# Fitting a helical minibinder to a PucR domain

A protein surface that mixes hydrocarbon with charge poses a chemical problem: a partner must displace water without leaving cavities or stranding polar groups. Here that surface belongs to a PucR C-terminal helix-turn-helix domain-containing protein from Pseudomonadota, and the partner is a 93-residue minibinder. All structures are modeled, so every effect on binding is a prediction rather than a measurement.

Target: MAQHLRPANGYCSFNELGVLRLLQGIVDRSLIDDFVSRTLGPLIAPGRKQANALVHTLDALLIENGNGLKAAQRLGLHRNTINQRIQRIEQLSGQPIDDPLFRMNASVAMLIWRMSEAHGKE

Starting binder: SDKEFEKIIKSDLKNAAKLFVIFGGDKIIDKFIEFLAKKYDKKKLEKVLKIAKDNIDEIVDSFKDVLDKKELKKLRNDLKEFAKKLKEEIENN

Folding the sequences together gives this model.
Amino acid sequence: MAQHLRPANGYCSFNELGVLRLLQGIVDRSLIDDFVSRTLGPLIAPGRKQANALVHTLDALLIENGNGLKAAQRLGLHRNTINQRIQRIEQLSGQPIDDPLFRMNASVAMLIWRMSEAHGKE
Amino acid sequence: SDKEFEKIIKSDLKNAAKLFVIFGGDKIIDKFIEFLAKKYDKKKLEKVLKIAKDNIDEIVDSFKDVLDKKELKKLRNDLKEFAKKLKEEIENN
Repeated sequence: MAQHLRPANGYCSFNELGVLRLLQGIVDRSLIDDFVSRTLGPLIAPGRKQANALVHTLDALLIENGNGLKAAQRLGLHRNTINQRIQRIEQLSGQPIDDPLFRMNASVAMLIWRMSEAHGKE
Repeated sequence: SDKEFEKIIKSDLKNAAKLFVIFGGDKIIDKFIEFLAKKYDKKKLEKVLKIAKDNIDEIVDSFKDVLDKKELKKLRNDLKEFAKKLKEEIENN
């Protein structure tokens, strides 16, 4: 069974495991890679071992349902830093962080990216 | 049990609907049917088809806070196309 899934404070739920199972069974790898690249690519620094600060910030925001203060607390950041990063994420992605479709796409892409990071490099 | 089966299938349909939205129904529907056909015999596929048809409105409604009106219409059409193709798969086997 896939132990490479990252258990988390509510972001690796039964529903998210179900999506991953279908992805792995029915979606071509190239489509998965293209989706992750289009969705997270604007935020990702080169190299899979060191996640971009923006990607980690987005992940924290998704975990905290868009709550910037709670995301800042999770990351150990000042409120001003999280706000600056939110603005940068929105600038790079071209999407508001509060857009529900963006958040759904980002959540799925993040789950795939984290699984790939845990499985493929370590 | 039939209740557990329906719950599993509804969950799979909602997850497949997410994939229709993300990747396009044209890229996912045939593969999802193949997935189901490998897993279930004809009698169970007939149950899946009934569950899908009976729950299209519920599944589409579950995306109302995520998708706009045009996107919801596309998802509904993708789910209808899925049901049509699943019916054809059942009839051809």

Initially, the binder's first helix lies against target V19, L22, L23, F35 and V108, among others. Its second covers target L22 and I26, and its third reaches target L101 and M104. Each design alters the baseline, the best binder so far.

## F to Q at position 23, F to R at position 32

The predicted effect on affinity is severely detrimental. Binder F23 lay against target L23, V27, L31 and F35, and binder F32 against target L22 and I26. Now no reliable pose emerges. Polar replacements probably suit these greasy surfaces poorly, though either could be responsible.

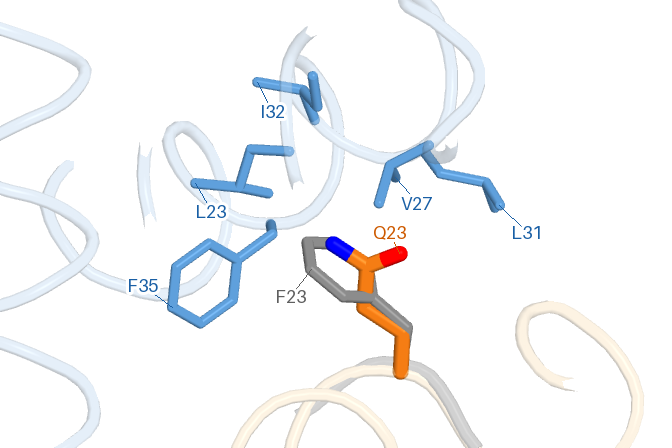
F to Q at position 23, overlaid on the baseline pose near target L23, V27, L31 and F35, with the old side chain gray, the new orange and target residues blue. In every panel, a dashed line is a polar contact in that particular model; a bond that most other predictions lack is treated as absent in the text.

## I to V at position 22

With valine adopted, the binder is expected to bind far more loosely. Isoleucine touched target F35 and V108, whereas the variant has no dependable pose. Losing a single methylene apparently undermines a close fit.

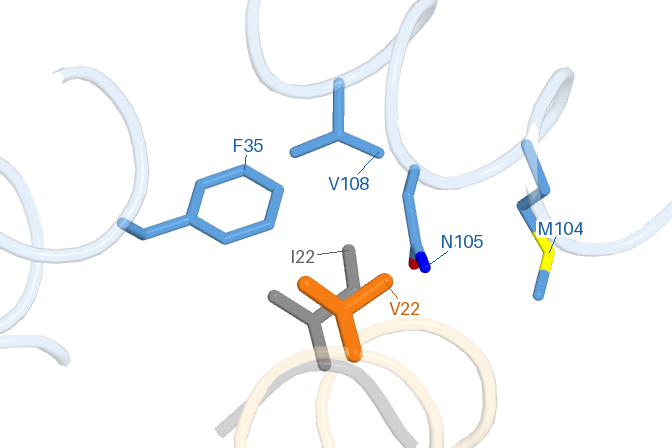
I to V at position 22, beside target F35 and V108.

## N to Q at position 15

With glutamine introduced, computed affinity holds about steady. Asparagine touched target V19, and the longer amide finds no lasting partner, suggesting that contact matters little. The baseline stays.

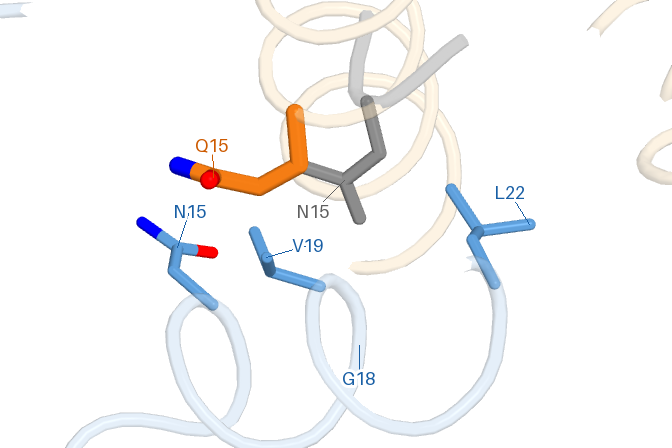
N to Q at position 15, near target V19.

## K to I at position 18, Y to F at position 40

These changes leave the predicted association essentially unaltered and are not kept. Lysine grazed target N15, V19 and M104; isoleucine rests on target F14. Neither ring at position 40 engages the target. New contacts elsewhere, including a salt bridge from binder K31 to target D28, bring no net gain.

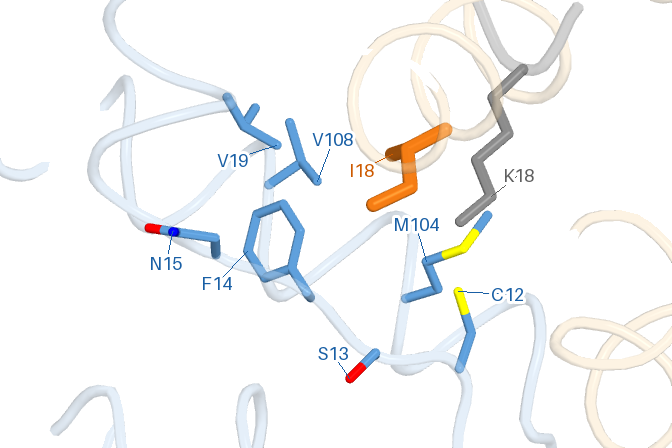
K to I at position 18, near target F14, V19 and M104.

## L to F at position 19, F to Y at position 35

Carrying both changes, the modeled complex appears more stable, and this becomes the baseline. The pose shifts. Position 19 exchanges target L23 and I26 for V19 and V108, retaining L22, while position 35 moves from target L22 and I26 to G18 and R21. A broader ring may fill the nonpolar surface better, and a hydroxyl may suit its polar rim, but their contributions cannot be separated.

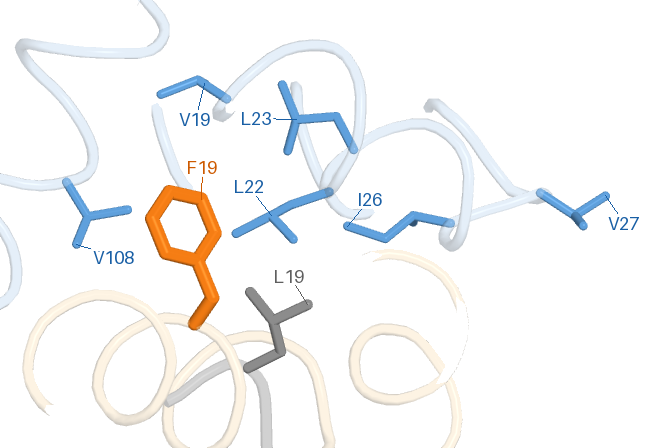
L to F at position 19, among target V19, L22 and V108.

## K to N at position 18, K to H at position 31

This binder is predicted to bind much more weakly, with no credible pose. In the baseline, binder K18 lies on target M104 and V108, and binder K31 along target R21, L22, Q24 and G25. Lysine's long hydrocarbon stem can pack against such surfaces, and the shorter replacements may fall short.

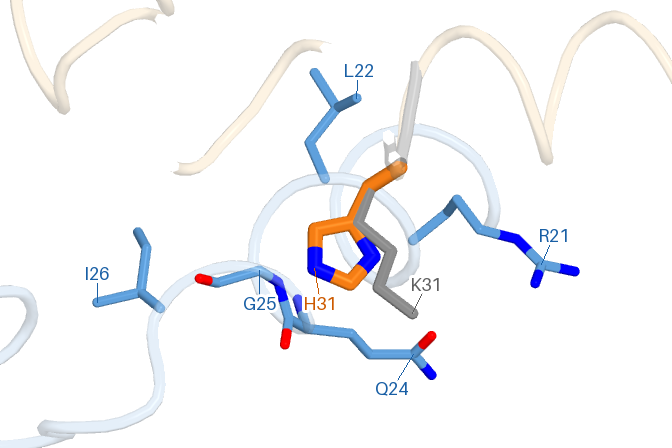
K to H at position 31, overlaid on the baseline pose near target R21, L22, Q24 and G25.

## F to S at position 23, F to L at position 63

The expected effect is strongly detrimental, and the pose becomes uncertain. Binder F23 covered target I26, I32, F35 and I112, while binder F63 met target M104. Serine probably leaves a hollow, although the lost ring at position 63 may also matter.

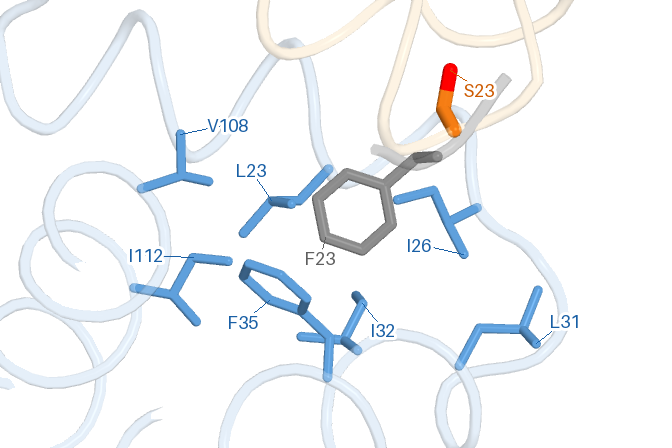
F to S at position 23, overlaid on the baseline pose near target I26, I32, F35 and I112.

## I to L at position 28, D to S at position 68

Once these changes are made, the binder is predicted to bind more tightly, and both are carried forward. Leucine keeps isoleucine's contacts with target L22 and I26 and adds G25. Elsewhere, binder Y35 gains a hydrogen bond to the backbone of target F14. Leucine's different branching may help, but loop position 68, which has no steady target contact, could act indirectly.

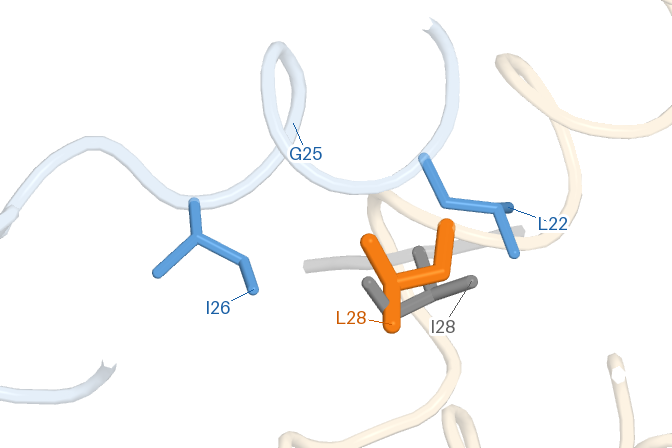
I to L at position 28, against target L22, G25 and I26.

## K to M at position 18

With methionine introduced, computed affinity rises, giving a new baseline. Lysine packed on target M104 and V108 and hydrogen-bonded to S107. Methionine gives up that bond, keeps the packing and adds target V19. The pose shifts, with binder F19 gaining target L23 and I26 as contacts with target F14 recede. A flexible, uncharged chain plausibly suits this patch because it needs no charge stripped of water.

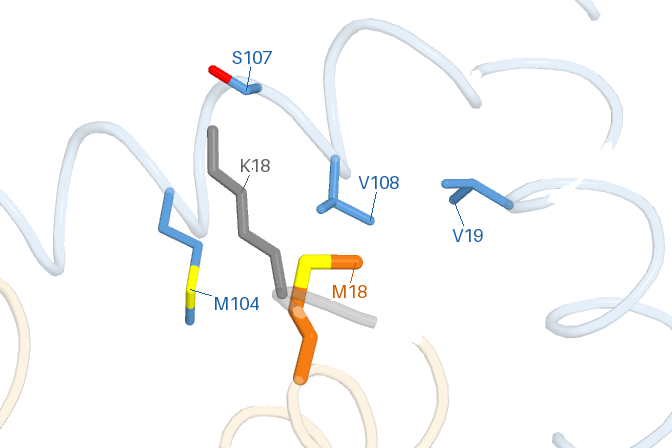
K to M at position 18, among target V19, M104, S107 and V108.

## V to I at position 66

Isoleucine does not appreciably alter the predicted association. Both side chains touch target P100, L101 and M104, so the extra carbon seems to add little. Valine stays.

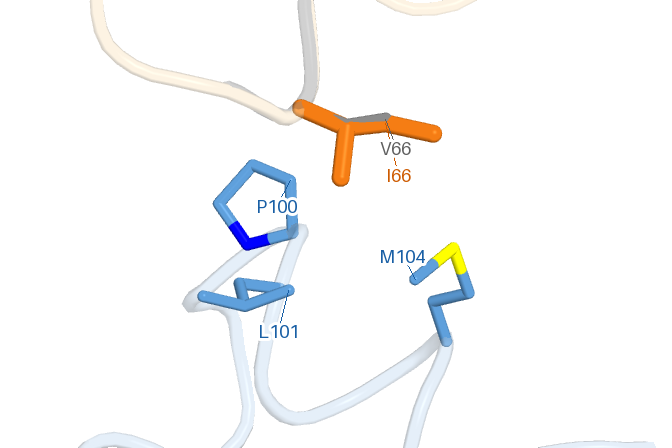
V to I at position 66, beside target P100, L101 and M104.

## I to V at position 22, on the current baseline

Carrying valine, the modeled complex appears less stable. Isoleucine spans target F35, M104 and V108; valine retains only F35. The penalty is milder than before, but again suggests that reach matters here.

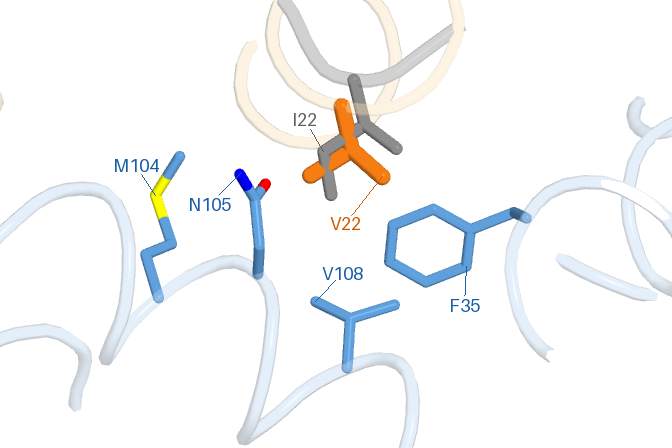
I to V at position 22, near target F35, M104 and V108.

## F to M at position 19, K to R at position 31

This binder is expected to bind more weakly. The ring covered target V19, L22, L23 and I26, whereas methionine meets only L23. Arginine preserves lysine's packing on target I26 and salt bridge to D28, making the lost ring the likelier cause.

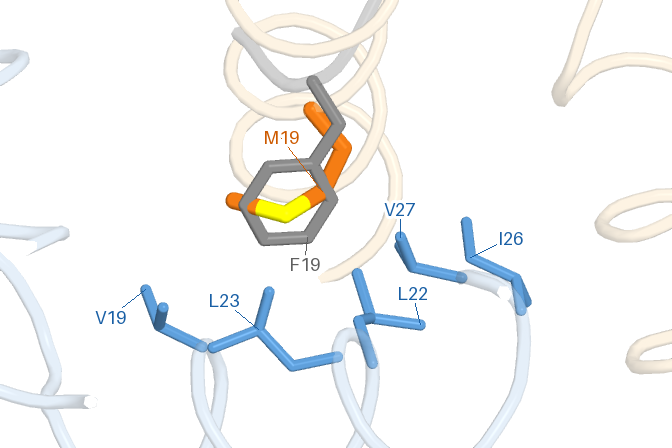
F to M at position 19, near target V19, L22, L23 and I26.

## M to W at position 18, E to L at position 71

The predicted effect is heavily detrimental. Tryptophan keeps target M104 and V108 but trades V19 for F14, and binder I22 loses target M104. Position 71 loses its glancing contact with target L101. The bulky indole may disturb neighboring packing, though it is not tested alone.

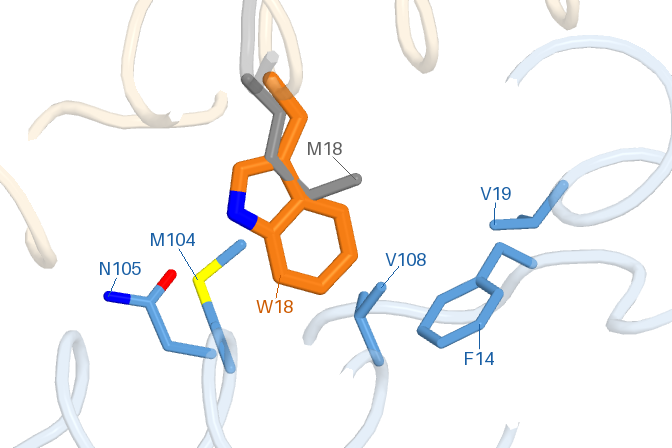
M to W at position 18, near target F14, V19, M104 and V108.

## F to Y at position 63

With tyrosine adopted, the binder is modeled to bind more loosely. The ring still touches target M104, but binder V66 loses that residue and binder K31 loses its salt bridge to target D28. Accommodating the hydroxyl may unsettle the wider interface.

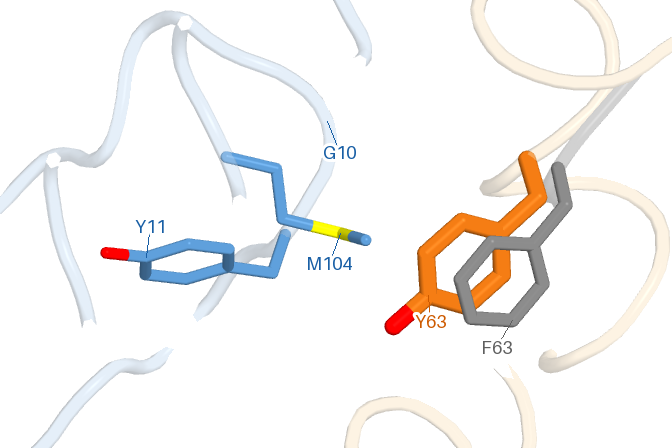
F to Y at position 63, near target Y11 and M104.

## K to H at position 27, L to E at position 67

With these changes, computed affinity falls steeply and no trustworthy pose remains. Binder K27 rested on target L31, and binder L67 only brushed target L101. Such modest contacts do not explain so large a loss.

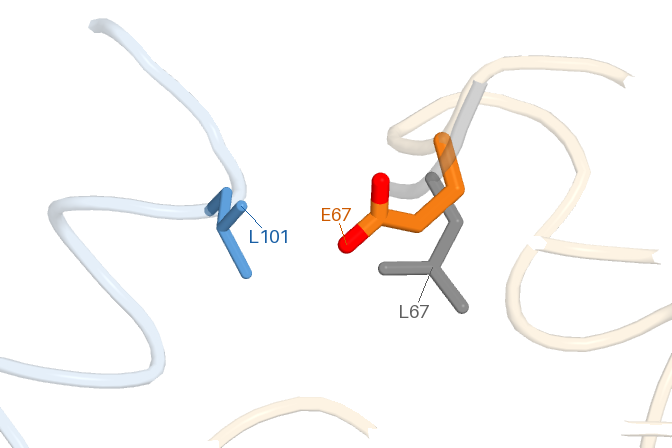
L to E at position 67, overlaid on the baseline pose near target L101.

## M to I at position 18, I to A at position 22

Together these greatly weaken the predicted association. Position 18 loses target V19 and only skims M104 and V108, while alanine at position 22 keeps just target F35. Both retreat from the same patch, probably leaving it underfilled.

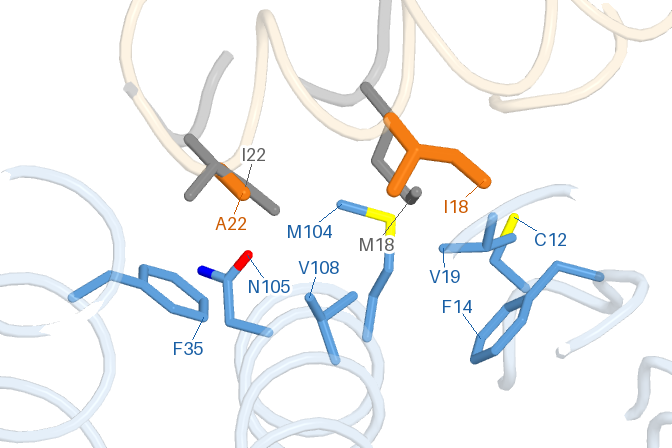
M to I at position 18 and I to A at position 22, near target V19, F35, M104 and V108.

## A to Y at position 16

Carrying tyrosine, the modeled complex appears far less stable. Alanine scarcely reached target L22, and tyrosine packs against it. However, the pose shifts: binder F19 and K31 lose target I26, and binder Y35 loses target L22. The new contact apparently displaces more valuable ones.

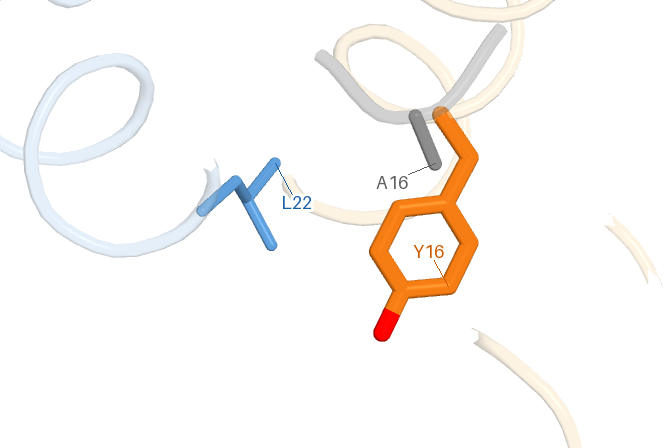
A to Y at position 16, beside target L22.

## D to E at position 12, K to P at position 27

This binder is predicted to bind far more weakly and has no convincing pose. Binder D12 only grazed target L22, while binder K27 lay on target L31. Proline, lacking a backbone NH, may distort the second helix, though the pair leaves the cause unresolved.

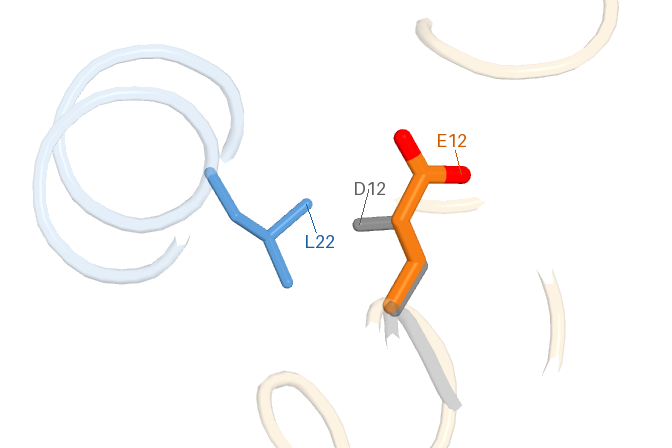
D to E at position 12, overlaid on the baseline pose near target L22.

## The resulting binder

The best design is the baseline established by K to M at position 18, which also carries F19, L28, Y35 and S68. Its modeled interface is confident, and it is predicted to bind far better than the starting binder.

Final binder: SDKEFEKIIKSDLKNAAMFFVIFGGDKLIDKFIEYLAKKYDKKKLEKVLKIAKDNIDEIVDSFKDVLSKKELKKLRNDLKEFAKKLKEEIENN

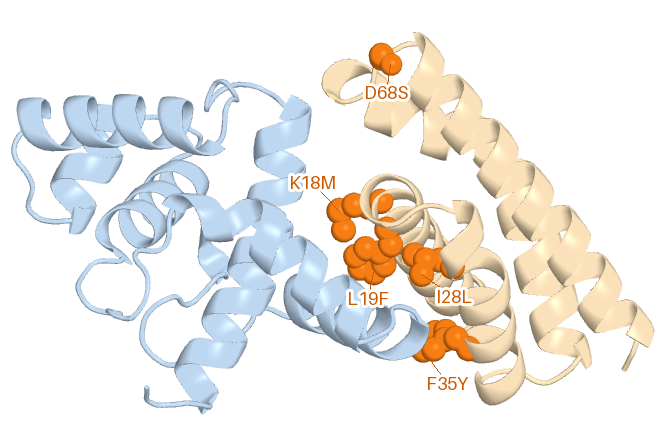
The final complex, with the target pale blue, the binder pale orange and side chains differing from the start as orange spheres.

## What this target wants

The predictions favor closely fitted nonpolar side chains on the binder's first helix. Flexible M18 and full-length I22 cover target M104 and V108. Aromatic F19 spans target V19, L22, L23 and I26, while F23 reaches target L23, V27, L31 and F35.

On the second helix, binder L28, F32 and Y35 surround target I26, and K31 pairs with target D28. On the third, F63 and either valine or isoleucine at position 66 cover target M104.

The models disfavor shortening position 22, enlarging position 16 to tyrosine and adding a hydroxyl at position 63. Paired changes also caution, less conclusively, against polar residues at 23 and 32, tryptophan at 18, methionine at 19 and replacing binder K27. Added bulk appears useful only where it preserves the surrounding packing.